Q: The target is a ChrR Cupin-like domain protein from Burkholderiaceae: MTHKDIAIHEANAGRRLHTIEEHAWAPMLIEGTRHPGFWIIPIVDDESGAWTSYWMRLDAGAKSLFHTHASTELLFVMDGIYTDQDGTDFSPRQAVTYPAGTSHWSHSREGCTVLVVTNAESTL

The starting binder is a nanobody, numbered sequentially: EVQLVESGGGLVQAGGSLRLFCAASGFKVSEKAIAWLRQAPGKRREWVALIDLDDETVYADSVKDRFTISRDNAKNTVSLQMNSLKPEDTAIYFCARWSLTIALLWGQGTQVTVSS

Predicted starting complex, target first:
Amino acid sequence: MTHKDIAIHEANAGRRLHTIEEHAWAPMLIEGTRHPGFWIIPIVDDESGAWTSYWMRLDAGAKSLFHTHASTELLFVMDGIYTDQDGTDFSPRQAVTYPAGTSHWSHSREGCTVLVVTNAESTL
Amino acid sequence: EVQLVESGGGLVQAGGSLRLFCAASGFKVSEKAIAWLRQAPGKRREWVALIDLDDETVYADSVKDRFTISRDNAKNTVSLQMNSLKPEDTAIYFCARWSLTIALLWGQGTQVTVSS
Repeated sequence: MTHKDIAIHEANAGRRLHTIEEHAWAPMLIEGTRHPGFWIIPIVDDESGAWTSYWMRLDAGAKSLFHTHASTELLFVMDGIYTDQDGTDFSPRQAVTYPAGTSHWSHSREGCTVLVVTNAESTL
Repeated sequence: EVQLVESGGGLVQAGGSLRLFCAASGFKVSEKAIAWLRQAPGKRREWVALIDLDDETVYADSVKDRFTISRDNAKNTVSLQMNSLKPEDTAIYFCARWSLTIALLWGQGTQVTVSS
């Protein structure tokens, strides 16, 4: 067997680099209305995809609405502290998963940046 | 059929003004959050301005105090007033219905070119 017998799919074909850029933070909406203190940068937003992912930033003091996770949600803390309604803090390098059907609200006293991954849900 | 059509683009000298229009058909602009985005050559599309269902407006830092988004429900349009234009504002400008993760409906865009 020679090195030429192995077909290699170039990793750079179709890859996309996603970097947090301060000018790219866009307002997060909930059902068409501005969600104050919440900002997103989309990563995967393909309508044909089975999942979605975005960077999310919470301003200091931001609080979410009470909400139910329609699908399993993974949240990874990049920076700052993400605090759940029961007072549990999640720190950088921690990941939390929320099973579909669970409900809560969350907040960040000093602000935070997180990565969110969940299944795509059609609303249109 | 559901459509968004942008107009009002053109060539303008730095410091000048333009007003862009986004005409909607097939839905009411009063019932959707609408955003303006732009794409400069070789760059990713970026949001510029947004007006939500409560008429709350939000602007990207690069255009704050220079651009104004507004909604005209009677004409079923959204507009973007652009003042104090800079060469860095040169881009194709799009309007879109805006949702949680992505803009879900795009127009064809209108070119704005700001010469120094």

A: All structures and binding effects here are computed, so they are plausible estimates rather than measurements.

Q: What does L50->V + D52->L in the binder's CDR2 do?

A: It is predicted to weaken binding. L50 rests against target P27 and L29, which the shorter valine hardly reaches. D52 contacts target T33 and hydrogen-bonds to the backbone of R34; leucine meets target L29 and R34 but cannot form that bond. Either loss could matter, and the starting design remains the reference.

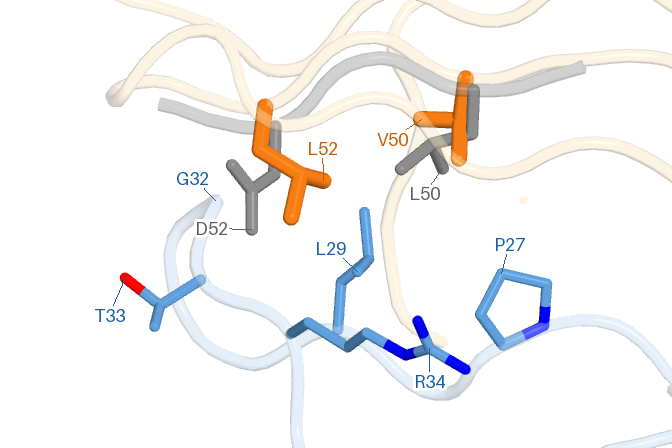
L50->V + D52->L near target P27, L29, T33 and R34, with old side chains gray, new ones orange and target residues blue. Each close-up shows one of several predicted models, with close polar atoms joined by dashes; the text goes by what most predictions agree on, which may be fewer bonds.

Q: How about T101->Y in CDR3?

A: Predicted binding is essentially unchanged. Threonine touches target T52 and Y54, while tyrosine reaches I40, P42 and Y54 and hydrogen-bonds to T52. Binder L100 also gains a backbone hydrogen bond with target L29. The added contacts bring no clear benefit, and the mutation is not kept.

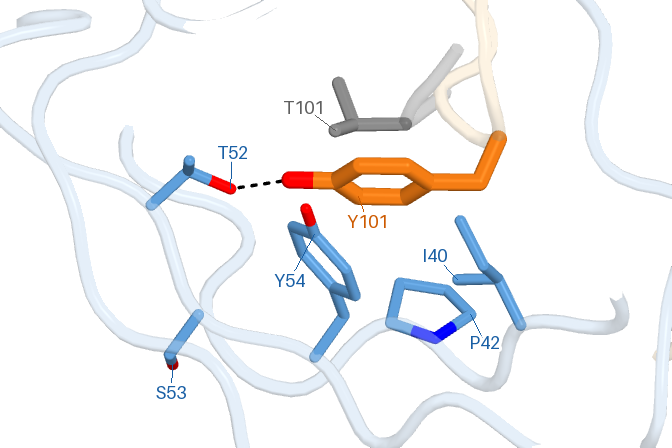
T101->Y beside target I40, P42, T52 and Y54.

Q: And L50->G + L100->E?

A: This pair underperforms badly in silico, with no reliable bound arrangement. Glycine removes the side chain lying against target P27 and L29, and glutamate puts a charge where CDR3's L100 meets target M28. Both plausibly cost hydrophobic contact.

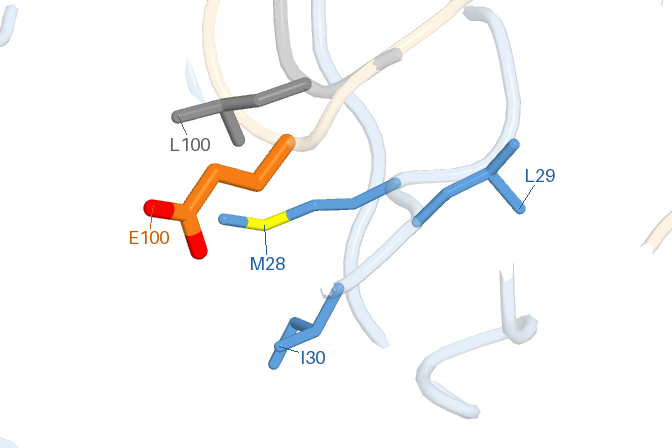
L100->E near target M28, L29 and I30.

Q: What happens with V58->P in CDR2?

A: Predicted binding stays about level, so valine remains. Of its target contacts, P27 and R34, proline keeps only P27. Binder E46 picks up target H23, perhaps offsetting the loss.

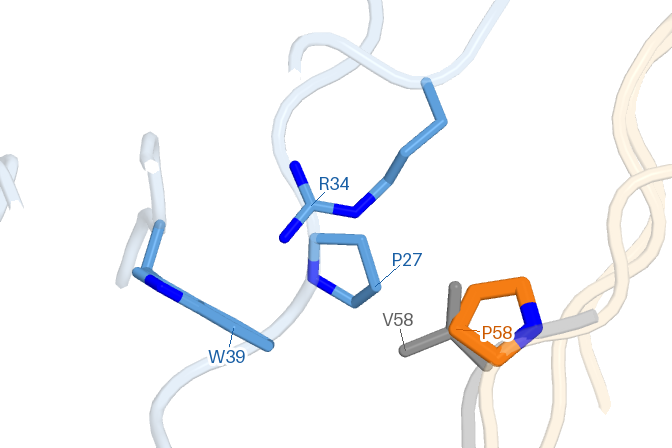
V58->P with target P27, R34 and W39.

Q: What about A33->I + T101->A + L104->F?

A: Predicted binding is sharply reduced, and the binder cannot be placed with confidence. In the reference, CDR1's A33 sits against target G32, T101 against target T52 and Y54, and CDR3's L104 against target L124. Isoleucine may crowd the target loop, but the three effects cannot be separated.

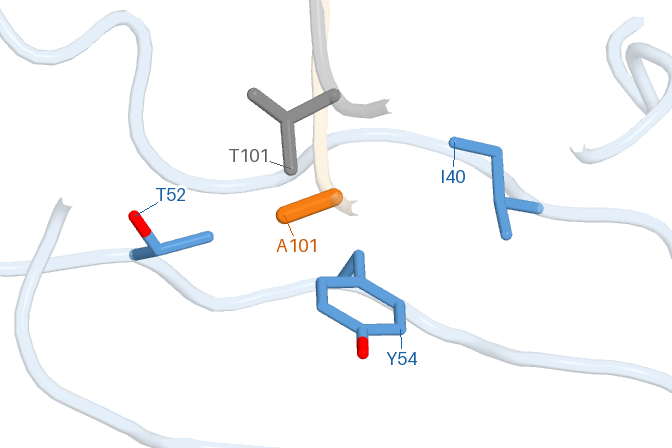
T101->A near target I40, T52 and Y54.

Q: How does A33->Q + W98->V fare?

A: It is predicted to weaken binding greatly, leaving no trustworthy complex. W98 in CDR3 lies against target A26 and L29 and hydrogen-bonds to the P27 backbone. Valine has neither the ring nor a side-chain donor, while glutamine adds bulk near target G32; either could be responsible.

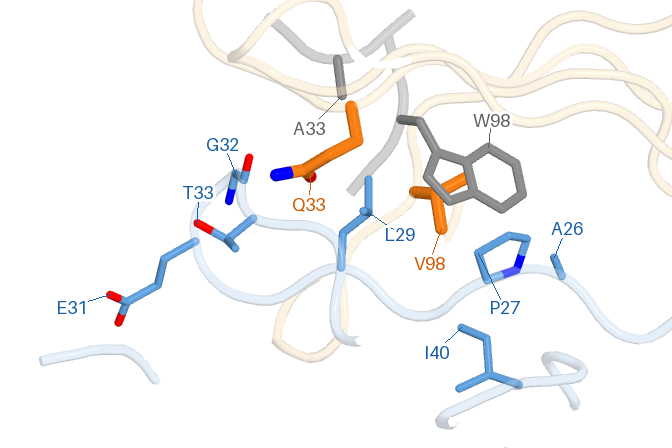
A33->Q + W98->V among target A26, P27, L29 and G32.

Q: And L50->Y alone?

A: It underperforms the reference by a wide margin in silico. Its placement is too uncertain to read new contacts, but the spot that leucine fills beside target P27 and L29 probably cannot accommodate a large ring with a polar tip.

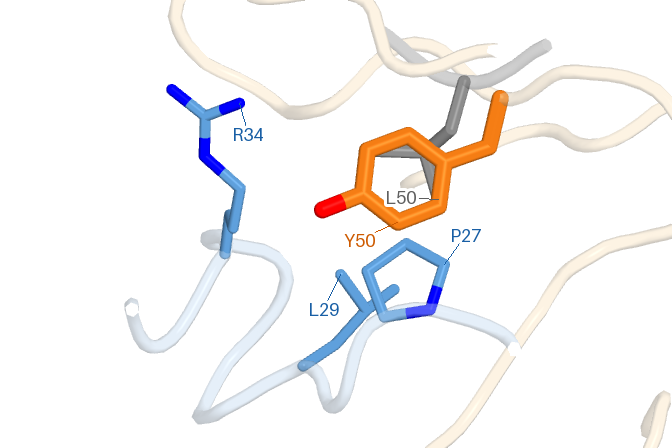
L50->Y beside target P27, L29 and R34.

Q: What comes of L50->F + T101->S?

A: Predicted binding is reduced, with no dependable docking. Phenylalanine again brings a ring to the leucine site by target P27 and L29, and serine trims a methyl group near target T52 and Y54. Crowding at binder position 50 would fit, though serine may contribute.

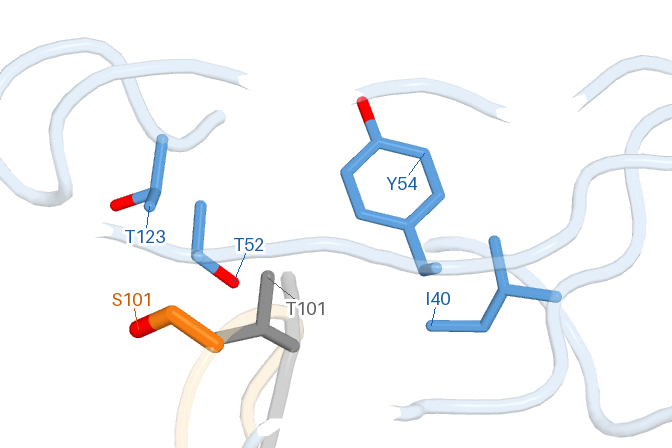
T101->S with target I40, T52 and Y54.

Q: What does A33->W + D54->N do?

A: The pair is predicted to weaken binding severely, and no convincing complex emerges. D54 in CDR2 only grazes target T33, so the likelier cause is tryptophan's bulk replacing alanine against target G32, although this trial does not isolate it.

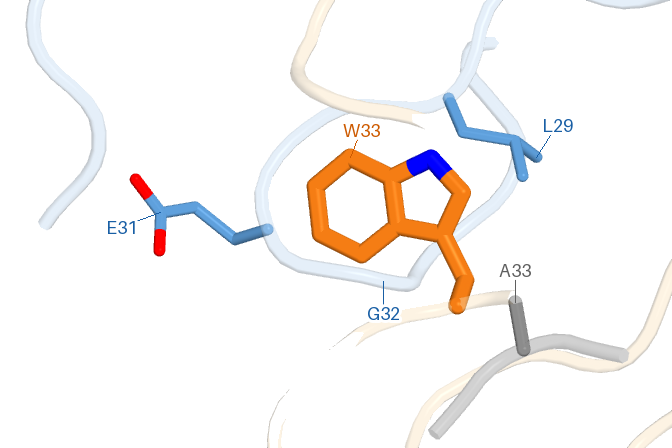
A33->W near target L29, E31 and G32.

Q: How about A33->S + D52->F + L53->Y?

A: Predicted binding is much reduced, and the geometry is unresolved. All three binder positions face one target loop: A33 and L53 touch its G32, L53 shares a backbone hydrogen bond with that glycine, and D52 bonds to its R34 backbone. Losing aspartate and adding two rings may spoil this close fit.

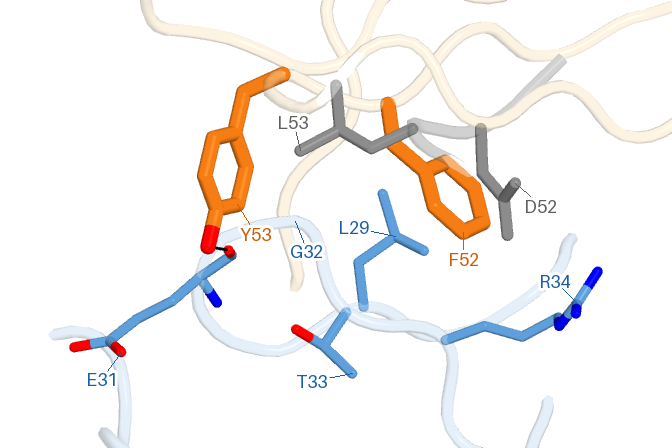
D52->F + L53->Y along target G32, T33 and R34.

Q: What is the effect of W98->Y?

A: It is predicted to strengthen binding and becomes the reference. Tyrosine preserves tryptophan's contacts with target A26 and L29 and its hydrogen bond to the P27 backbone, and now also packs against P27. The smaller ring may settle more snugly on this strand while still offering a donor.

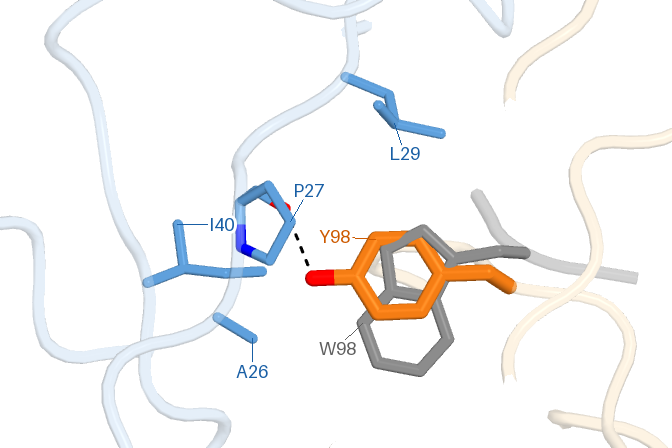
W98->Y beside target A26, P27 and L29.

Q: And L100->G + T101->Y + L104->K?

A: This set outperforms the reference in silico, and all three mutations carry forward. In the Y98 reference, CDR3's contacts differ from the start: L100 covers target M28, I40, Y54 and L124, T101 just brushes target D45, and L104 has no consistent partner.

Now G100 makes little contact, and Y101 spreads over target M28, I30, I40, Y54 and E121. Its backbone hydrogen-bonds to target L29 and E121, and it also bonds to the target's S122 backbone. K104 forms a salt bridge with target D45, and binder I102 gains target I40. Meanwhile, binder W47 loses its hydrogen bond to target W25, and binder V58 leaves target W39.

Since T101->Y alone is neutral in the starting design, glycine may help by vacating the hydrophobic patch for the ring, but no single mutation can take the credit.

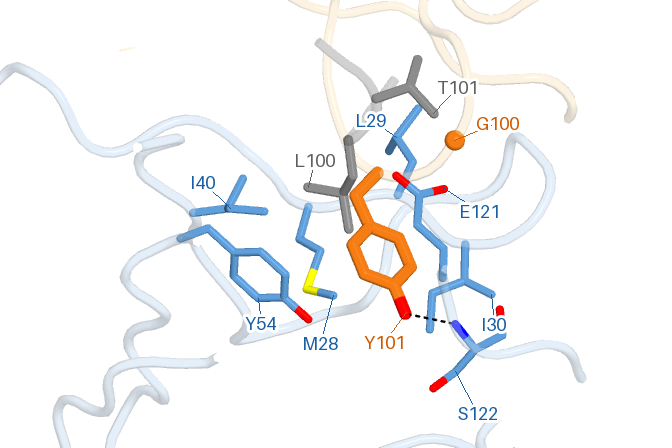
L100->G + T101->Y, with the old binder overlaid on the new pose, near target M28, I40, Y54 and E121.

Q: What happens with A33->G + I102->F?

A: Predicted binding is improved, making this the reference. In CDR3, phenylalanine retains isoleucine's contacts with target I40 and P42 and extends to D45. A33 by now only skims target L29 and G32, and glycine skims L29 alone. Broader coverage by the ring or extra room at position 33 could explain the gain.

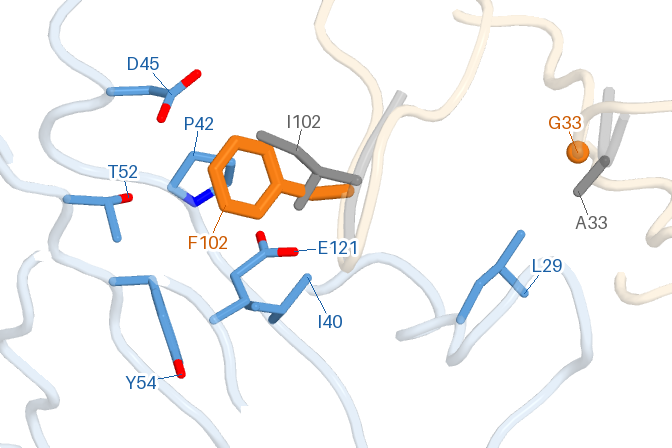
A33->G + I102->F with target L29, I40, P42 and D45.

Q: How does Y101->E fare?

A: It underperforms in silico, so tyrosine stays. Glutamate holds on to target M28, I40 and the L29 backbone bond, but gives up I30, Y54, E121 and S122. Binder K104 also loses the salt bridges it has in the reference, to target D45 and E121. A negative charge seems ill suited to a hydrophobic patch bordered by acids.

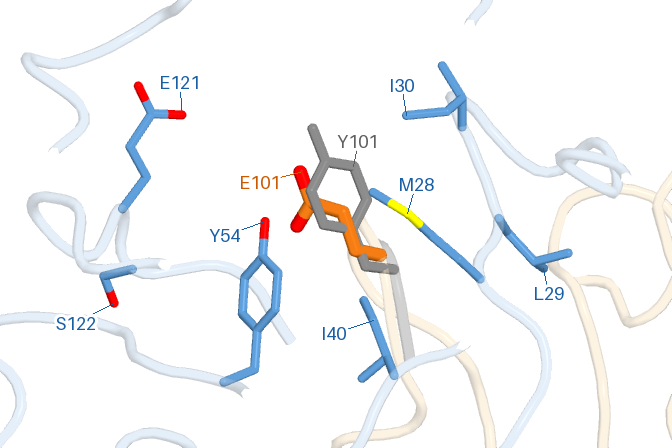
Y101->E among target M28, I30, I40, Y54 and E121.

Q: What about L50->Y + Y98->F + K104->L?

A: Together they are predicted to weaken binding drastically, with no credible placement. Phenylalanine lacks the hydroxyl that presumably bonds to target P27, and leucine cannot form salt bridges with target D45 and E121. L50->Y is already very damaging alone in the starting design, so the cost of the other two is unknown.

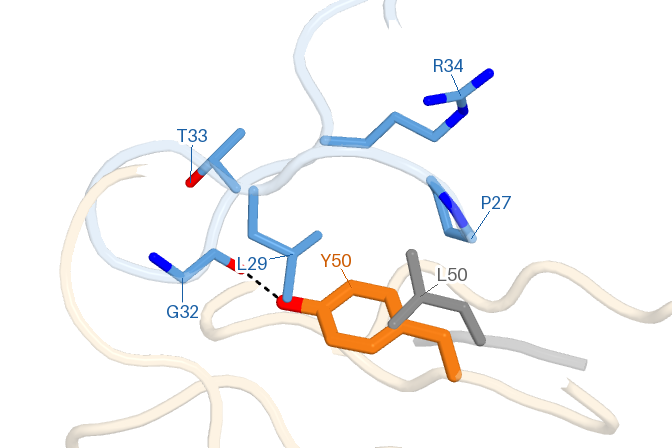
L50->Y near target P27, L29 and R34.

Q: And L53->I in CDR2?

A: Predicted binding is about the same, and leucine is retained. Both residues touch target G32 and share a backbone hydrogen bond with it, an interaction that probably depends little on where the side chain branches.

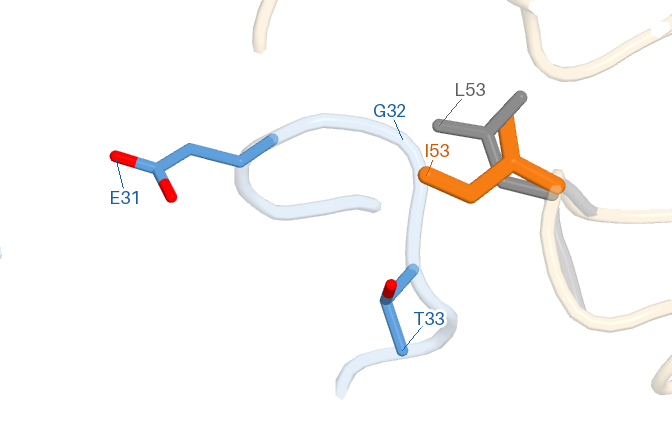
L53->I beside target E31, G32 and T33.

Q: What does L53->I + D54->E + Y101->F do?

A: It roughly matches the reference in silico and is not adopted. I53 keeps its interactions with target G32, and E54, like aspartate, scarcely reaches target T33. F101 preserves tyrosine's packing and the bonds made by its own backbone, touching target S122 instead of hydrogen-bonding to it. The ring appears to matter more than the hydroxyl.

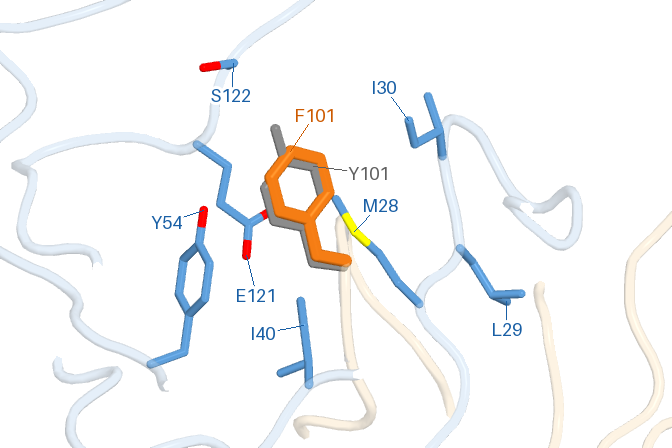
Y101->F with target M28, I40, Y54, E121 and S122.

Q: Which design is best overall?

A: The one carrying A33->G + W98->Y + L100->G + T101->Y + I102->F + L104->K. Its predicted binding is greatly improved over the start, and its interface is modelled with confidence.

Its sequence is: EVQLVESGGGLVQAGGSLRLFCAASGFKVSEKGIAWLRQAPGKRREWVALIDLDDETVYADSVKDRFTISRDNAKNTVSLQMNSLKPEDTAIYFCARYSGYFAKLWGQGTQVTVSS

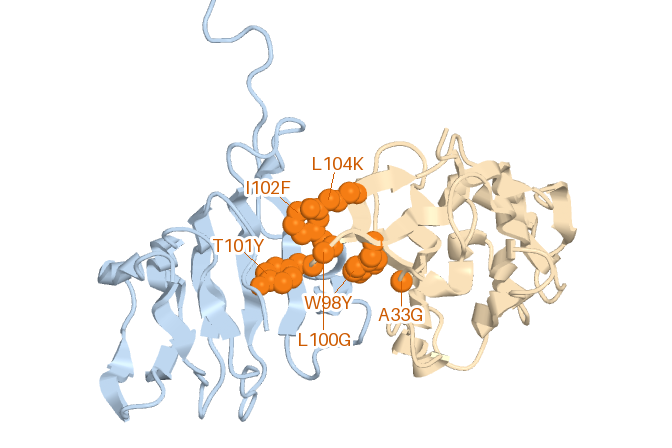
The final complex, with the target pale blue, the binder pale orange and side chains that differ from the start as orange spheres.

Q: What does this target want from a binder?

A: The predictions favor an aromatic CDR3. Tyrosine at 98 bonds to the target's P27 backbone and rests on its L29. Tyrosine, or apparently phenylalanine, at 101 covers target M28, I30, I40 and Y54, with glycine beside it at 100. Phenylalanine at 102 lies over target I40 and P42, and lysine at 104 pairs with target D45 and E121. Support for G100, F102 and K104 comes only from combined mutations.

In CDR2, they favor leucine at 50 against target P27 and L29, aspartate at 52 for the target's R34 backbone, and leucine or isoleucine at 53 by target G32; position 58 accepts valine or proline. The framework adds an R44 salt bridge to target E21 and W47 packing against target A26, P27 and W39, though neither position is varied.

The predictions disfavor tyrosine at binder position 50 and glutamate at 101. Less directly, mixed trials warn against other size changes at 50, hydrophobic residues at 52, removing the donor at 98, and anything larger than alanine at 33.